The target is a DUF6275 family protein from Weissella confusa, or possibly one domain of it.

Target: MDAQKFINKAKRHIEYKTDVYEDDQFVVWQSKFLQNNKALISWIGTGMILVDGVERNVDYVEATYDVDKDEFYFDWYAKEANEAVKL

Starting minibinder: SVKEEAKKIADQLVNVLKVKGLEEFYKVTLSFFEDQLELAEELGSEDLIDTAIIGIAKANRGRKNPKKLETAARRMTKKFLVGLEEVLNQ

Co-folded model of the target and the binder:
């Protein structure tokens, strides 16, 4: 898929599925190979997603476009632990 | 400007919370986004259709959360009106 079209569709789907607005999302990295696309998309702070009616935290996502299936995959990630230290 | 008009509309929706309560605020916000979807479908704009569908979803998730519902009313109204101006000026 065209890279900009892929990112636009991925960001809209994230906005649809979460409490994170499209304008607050940023692409950390992206790649395109033989019309297949992948990107890591993040935002500042923690988002919220509903999974089977249950609210779960989401901190970033890996989005994939599979051209052969014409399908998008979203791998939703949340921090398991967090720490701030002065060293 | 379109952004000033979007703020006026969102302020009118949010005022319903103050005057009539959360359930009525939800109903008018949802109805407004459903009207956006109807207009977007008449215009045949994929971008406006997506914006309206996302607004409806966020309104439904915010039904019991006045802060989330207000954020949806403000941000999705602005996004729709900015997008509408672009479509009409093509």
């Amino acid at each position: 898929m065209d890279a900009q079209k892929f990112i636009n569709k991925a960001k809209r789907h994230i906005e649809y599925k979460t409490d994170v607005y499209e304008d607050d999302q940023f692409v950390v990295w992206q790649s395109k190979f033989l019309q297949n696309n992948k990107a890591l998309i993040s935002w500042i702070g923690t988002g919220m997603i509903l999974v089977d009616g249950v609210e779960r935290n989401v901190d970033y996502v890996e989005a994939t476009y599979d051209v052969d299936k014409d399908e998008f995959y979203f791998d939703w990630y949340a921090k398991e632990a967090n720490e701030a230290v002065k060293l | 400007s379109v952004k000033e008009e979007a703020k006026k509309i969102a302020d009118q929706l949010v005022n319903v919370l103050k005057v009539k309560g959360l359930e009525e605020f939800y109903k008018v916000t949802l109805s407004f986004f459903e009207d956006q979807l109807e207009l977007a479908e008449e215009l045949g704009s994929e971008d406006l259709i997506d914006t309206a569908i996302i607004g409806i979803a966020k309104a439904n998730r915010g039904r019991k959360n006045p802060k989330k519902l207000e954020t949806a009313a403000r941000r999705m109204t602005k996004k729709f009106l900015v997008g509408l101006e672009e479509v009409l000026n093509q």

All structures and binding outcomes here are computed from models of the complex, and none has been measured.

## Mutant 1: R61K, A72V, G83L

In the starting design, our template, R61 of helix 3 hydrogen-bonds to the target's Y16 backbone and lies against its K17 and L50. In helix 4, A72 makes a backbone hydrogen bond to target Y21, and G83 has no steady partner.

Predicted affinity decreases. K61 keeps only the hydrogen bond, V72 merely grazes Y21, and L83 scarcely reaches target R12. The binder also loses its I53 contact with Y16 and its K68 salt bridge to target D19. Lysine may be a poor substitute for arginine's broad guanidinium group.

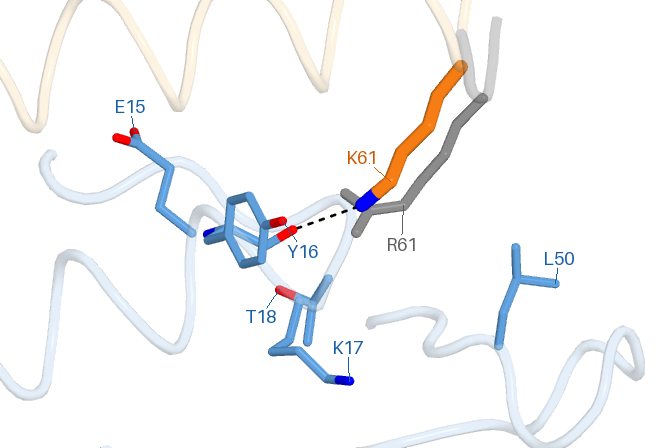
R61K near target Y16, K17 and L50, with the old side chain gray, the new one orange and target residues blue. In every panel, a dashed line is a polar contact in that particular model; the text follows the consensus of the predictions, so the two can differ.

## Mutant 2: R61M, A72W, R75M

R61 and A72 change again, along with R75 of helix 4, which rests against target Y21 and pairs with target D24.

The calculation strongly disfavors this mutant and cannot place it reliably. Methionine lacks arginine's charge and hydrogen-bond donors, and tryptophan may be too large beside Y21.

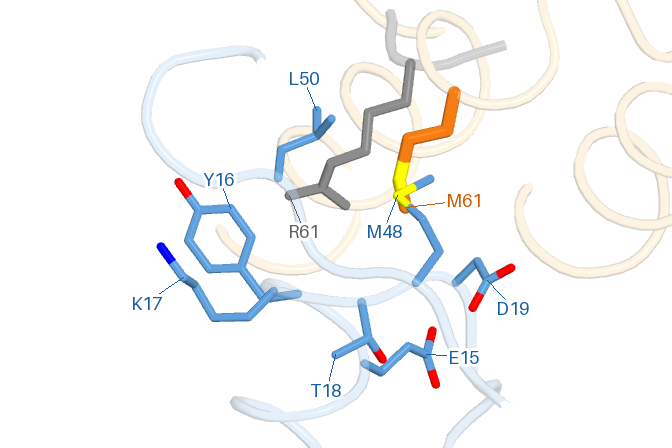
R61M beside target Y16, K17 and L50.

## Mutant 3: I54L, K58M, K68S

In helix 3, I54 touches target R12, E15 and Y16, while K58 hydrogen-bonds to the target backbone at E15 and T18 and contacts Y21. K68, in helix 4, pairs with target D19.

Predicted binding is far weaker, with no dependable binding mode. E15 lies near the end of a target helix, where exposed carbonyls suit lysine's amino group, so losing K58 is a plausible cause.

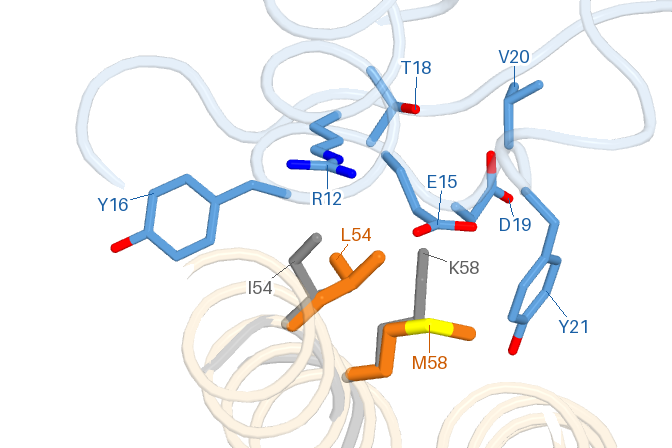
K58M and I54L laid onto the template's pose, near target R12, E15, Y16 and T18.

## Mutant 4: D50F, R61Q, K79Y

D50 of helix 3 forms a salt bridge with target R12, K79 of helix 4 forms them with target E15 and E22, and R61 holds the target's Y16 backbone.

The mutant comes out far behind in the prediction, and its position is uncertain. Removing three charges probably costs more than the aromatic rings can repay on this polar surface.

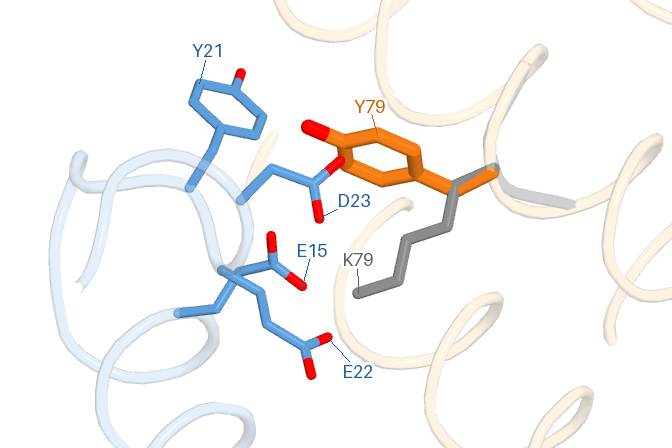
K79Y laid onto the template's pose, near target E15 and E22.

## Mutant 5: D47Y, K68E, K79Y

Each old residue makes a salt bridge: D47 of helix 3 to target R12, K68 to target D19, and K79 to target E15 and E22.

The combination is predicted to be severely damaging, and no trustworthy complex emerges. Neither tyrosine can form an ion pair, and E68 would likely repel D19.

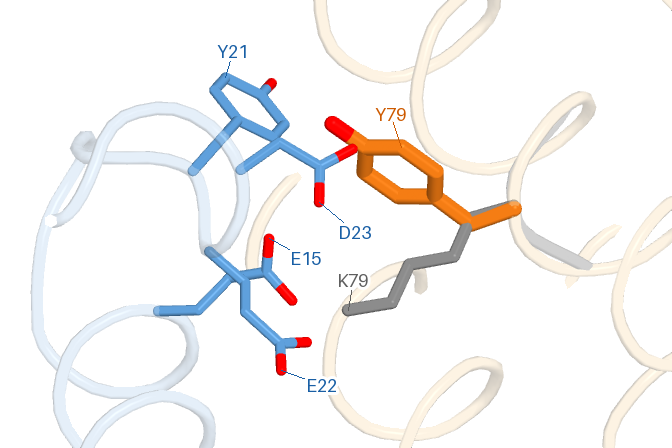
K79Y superposed on the template's pose, beside target E15, Y21 and E22.

## Mutant 6: K20E, D50E, T71K

K20 sits in a binder loop without steady target contact. D50 pairs with target R12, and T71 of helix 4 touches target Y21.

Predicted affinity increases, and this becomes the template. E50 keeps the salt bridge and also lies along R12, K71 still meets Y21, and E20 makes no lasting contact. Binder T51 gains a hydrogen bond to R12, although binder E46 loses its bridge to target K9 and binder K79 nears the like-charged R12. A closer grip on R12 or a lysine facing the target's acidic stretch could help, but their effects cannot be separated.

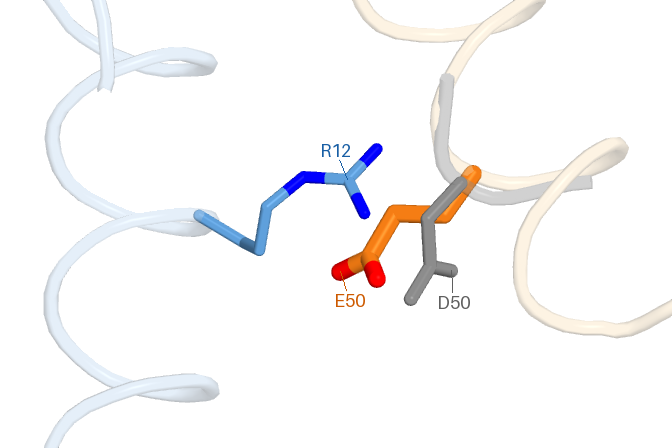
D50E beside target R12.

## Mutant 7: E50D, A57G, M76W

E50 engages target R12, A57 of helix 3 sits against target Y16, and M76 of helix 4 touches target Y21.

Predicted affinity falls sharply, leaving the placement unresolved. The starting design docked with D50, so I suspect the other two: glycine removes a methyl contact and can loosen a helix, while tryptophan may crowd Y21.

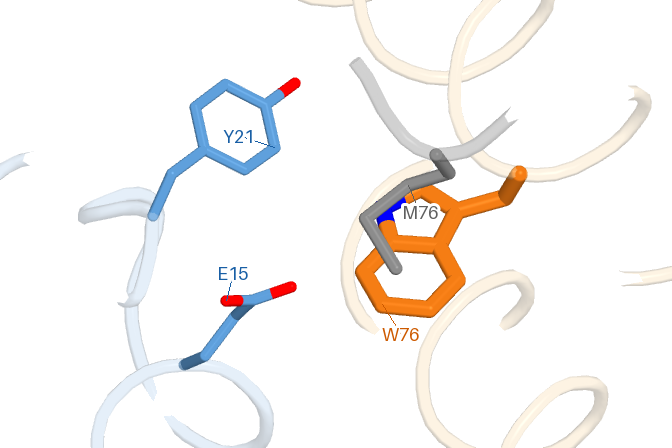
M76W near target E15 and Y21.

## Mutant 8: Q12K, F25R, G55A

These binder residues lie in helices 1, 2 and 3, respectively, and none steadily touches the target.

The mutant comes out ahead in the prediction and is the new template. The replacements make no steady contacts either, but binder R61 now lies against target K17 and T18, and binder M76 reaches target E15. The effect seems indirect. Alanine may steady helix 3, though the contacts cannot establish that.

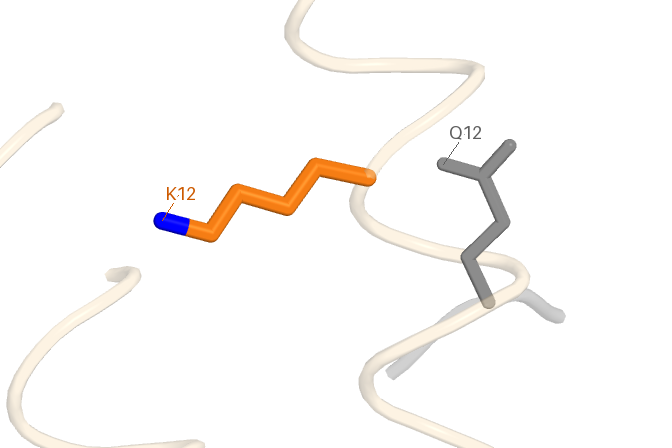
Q12K, with the old binder laid onto the new pose and no target residue close enough to draw.

## Mutant 9: E50I, R61F, M76H

E50 pairs with target R12, R61 hydrogen-bonds to the target backbone at Y16 and T18, and M76 touches target E15 and Y21.

The calculation heavily disfavors the set. F61 spreads over target K17 to D19 and M48 to L50, but makes no hydrogen bonds. I50 still touches R12, yet the bonds to it from binder positions 47, 50 and 51 disappear, and H76 retains only Y21. Broader nonpolar contact apparently cannot replace these polar interactions.

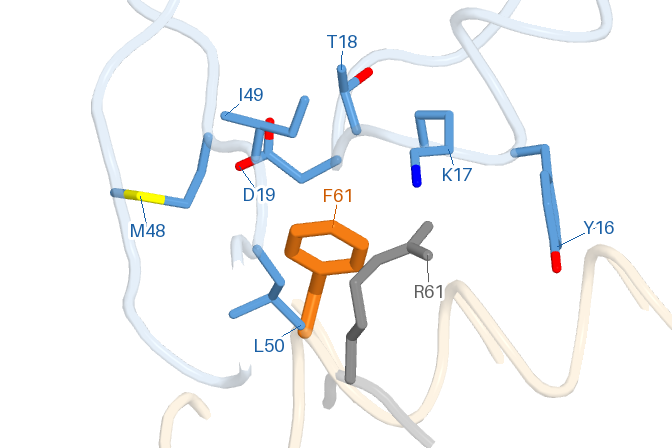
R61F among target K17, T18, D19, M48, I49 and L50.

## Mutant 10: D47V, K58R, R61F

D47 pairs with target R12, while K58 and R61 together bond to the target backbone at E15, Y16 and T18.

Predicted binding is much weaker. V47 hardly reaches R12, and F61 again offers only packing. R58 bonds to the target's T18 and D19 backbone and leaves E15, which binder M76 also loses. Keeping the charge at 58 may not preserve the geometry.

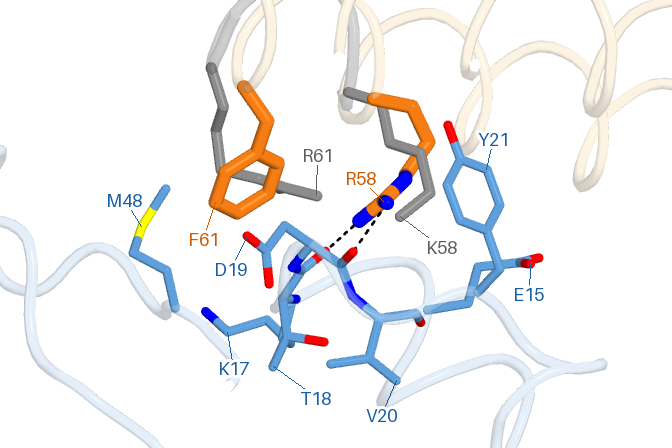
R61F and K58R near target E15, T18, D19 and Y21.

## Mutant 11: D35E, E50D, N60E

D35 in helix 2 and N60 in helix 3 have no steady target partners, whereas E50 pairs with target R12.

The mutations are predicted to be tolerated, with no clear gain, so the template stays. E35 and E60 make no lasting contacts, D50 only brushes R12, and binder R61 no longer lies against target T18. The salt bridge from 50 seems dispensable here, which cautions against crediting D50E alone for mutant 6.

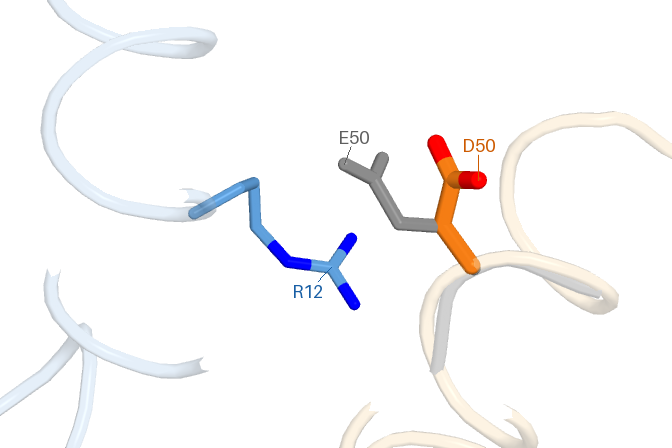
E50D beside target R12.

## Mutant 12: T51A, I53E, K58F

In helix 3, T51 hydrogen-bonds to target R12, I53 touches target Y16, and K58 binds the target's E15 and T18 backbone.

Predicted affinity drops steeply. A51 and E53 nearly lose their partners, and F58 contacts target E15, D19 and Y21 without hydrogen bonding. Binder D47 and R61 pick up backbone hydrogen bonds with R12 and E15, respectively, but these apparently cannot offset three losses along one helix.

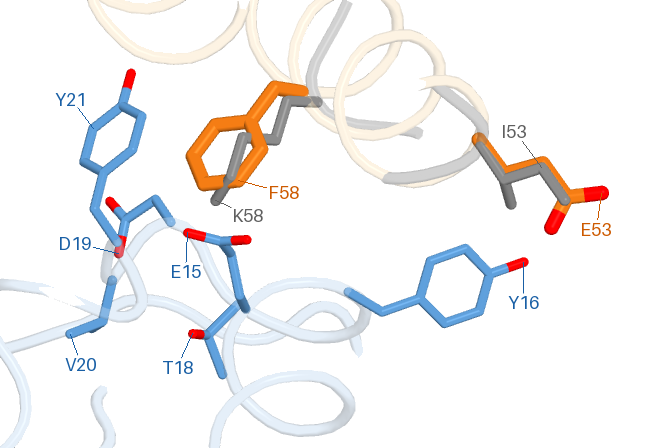
K58F and I53E near target E15, Y16, D19 and Y21.

## Mutant 13: E50S, A57E, M76W

E50 meets target R12, A57 meets target Y16, and M76 lies against target E15 and Y21.

This mutant is predicted to bind far more weakly and has no credible docked arrangement. Glutamate probably fits poorly in alanine's place against Y16. However, M76W is shared with mutant 7 and could account for both results.

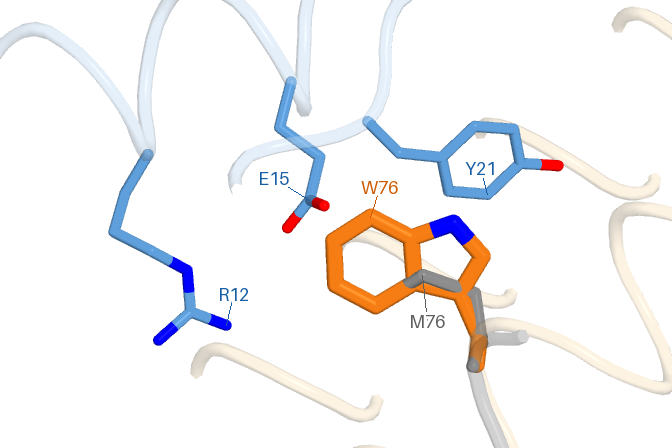
M76W laid onto the template's pose, near target R12, E15 and Y21.

## Mutant 14: R61K, K71R, R75S

R61 bonds to the target's Y16 and T18 backbone. K71 and R75 both touch target Y21, and R75 pairs with target D24.

The prediction puts the mutant behind the template. R71 takes over the D24 bridge and S75 still touches Y21, but K61 loses the T18 hydrogen bond and trades target L50 for M48. As in mutant 1, lysine may be an incomplete replacement at 61.

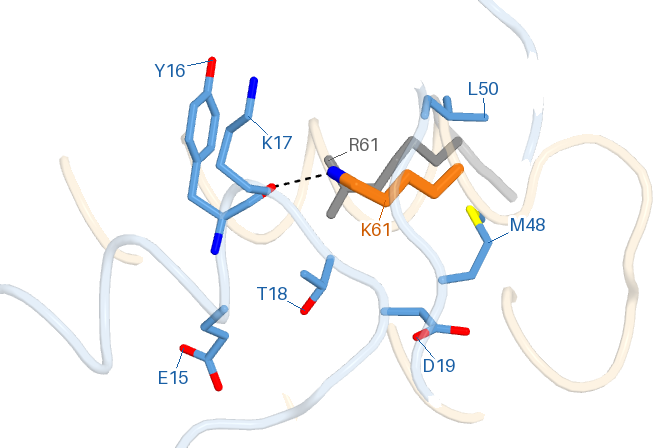
R61K near target Y16, K17, T18 and M48.

## Mutant 15: E50R, K71L, A72V

E50 pairs with target R12, K71 touches target Y21, and A72 hydrogen-bonds to Y21 through the backbone.

Predicted binding is weaker. Both Y21 contacts survive, and R50 lies against R12 without a salt bridge, while binder R61 loses its packing with target T18. Repulsion between R50 and R12 may contribute, as may valine, a poorer helix former also present in mutant 1.

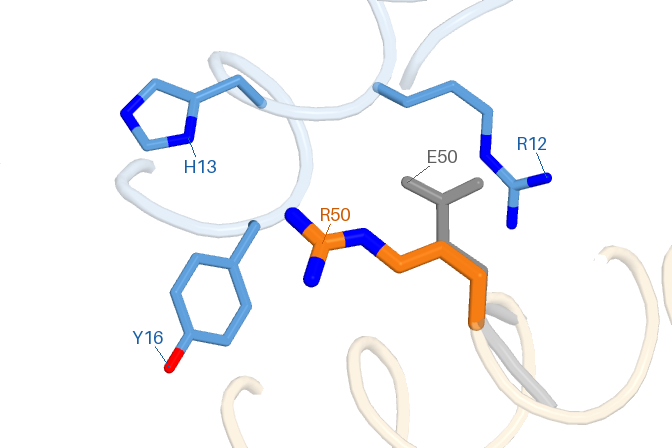
E50R near target R12, H13 and Y16.

## Mutant 16: I54M, K58F, R61G

I54 sits among target R12, E15 and Y16, and K58 and R61 hold the neighboring target backbone.

The changes are predicted to be highly damaging, and the binder finds no convincing position. Neither new side chain at 58 or 61 can hydrogen-bond, which probably matters, so I54M cannot be judged separately.

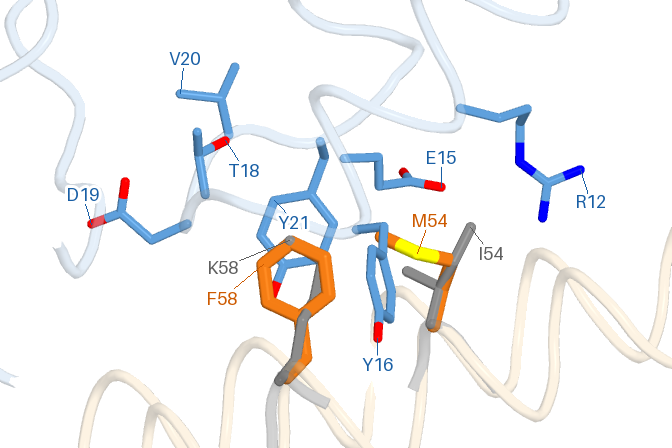
K58F and I54M laid onto the template's pose, near target R12, E15, Y16 and T18.

## Mutant 17: K58Y, R75T, K79S

K58 binds the target's E15 and T18 backbone, R75 pairs with target D24, and K79 with target E15 and E22.

Predicted affinity decreases greatly, with no reliable model of the complex. Stripping three positive charges from the face opposite an acidic patch is the likely reason.

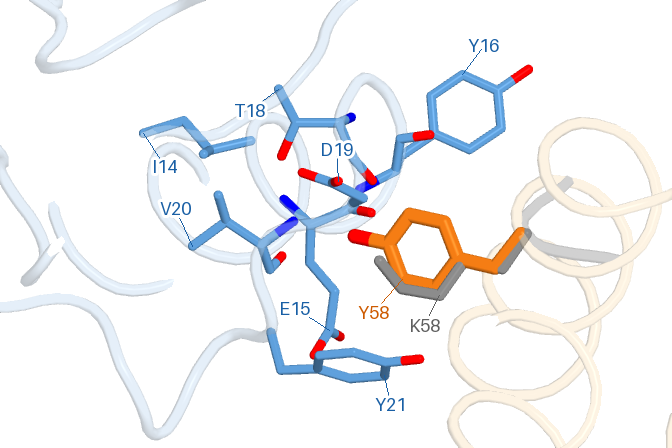
K58Y laid onto the template's pose, near target E15, T18 and Y21.

## The final design

Mutant 8 is the best overall, carrying K20E, D50E and T71K together with Q12K, F25R and G55A. Its interface is modeled with confidence, and its predicted binding is far stronger than the starting design's.

Final sequence: SVKEEAKKIADKLVNVLKVEGLEERYKVTLSFFEDQLELAEELGSEDLIETAIIAIAKANRGRKNPKKLEKAARRMTKKFLVGLEEVLNQ

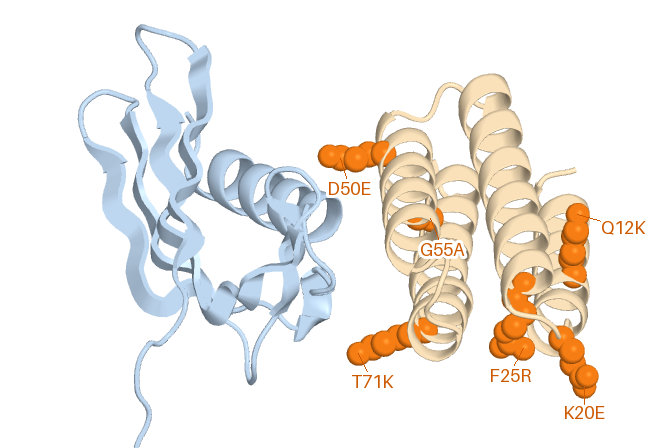
The final complex, with the target pale blue, the binder pale orange and side chains that differ from the start as orange spheres.

## What this target wants

Because mutations came in threes, the preferences at single positions are inferences. The predictions favor a binder whose helix 3 holds the target's E15, Y16 and T18 backbone with K58 and R61. Every mutant altering either comes out behind, even with lysine and arginine interchanged. The same helix offers nonpolar I53, I54 and a small A57 to target Y16, and surrounds target R12 with acidic D47, a hydrogen-bonding T51 and either acid at 50.

On helix 4, the calculations favor positive K68, R75 and K79 opposite target D19, D24, E15 and E22, with K71, a small A72 and a flexible M76 around target Y21. Changes outside the contact surface are worth exploring too. The predictions argue against trading these charged anchors for aromatic or other nonpolar side chains, placing like charges opposite each other, putting acids against Y16, and crowding Y21 with tryptophan.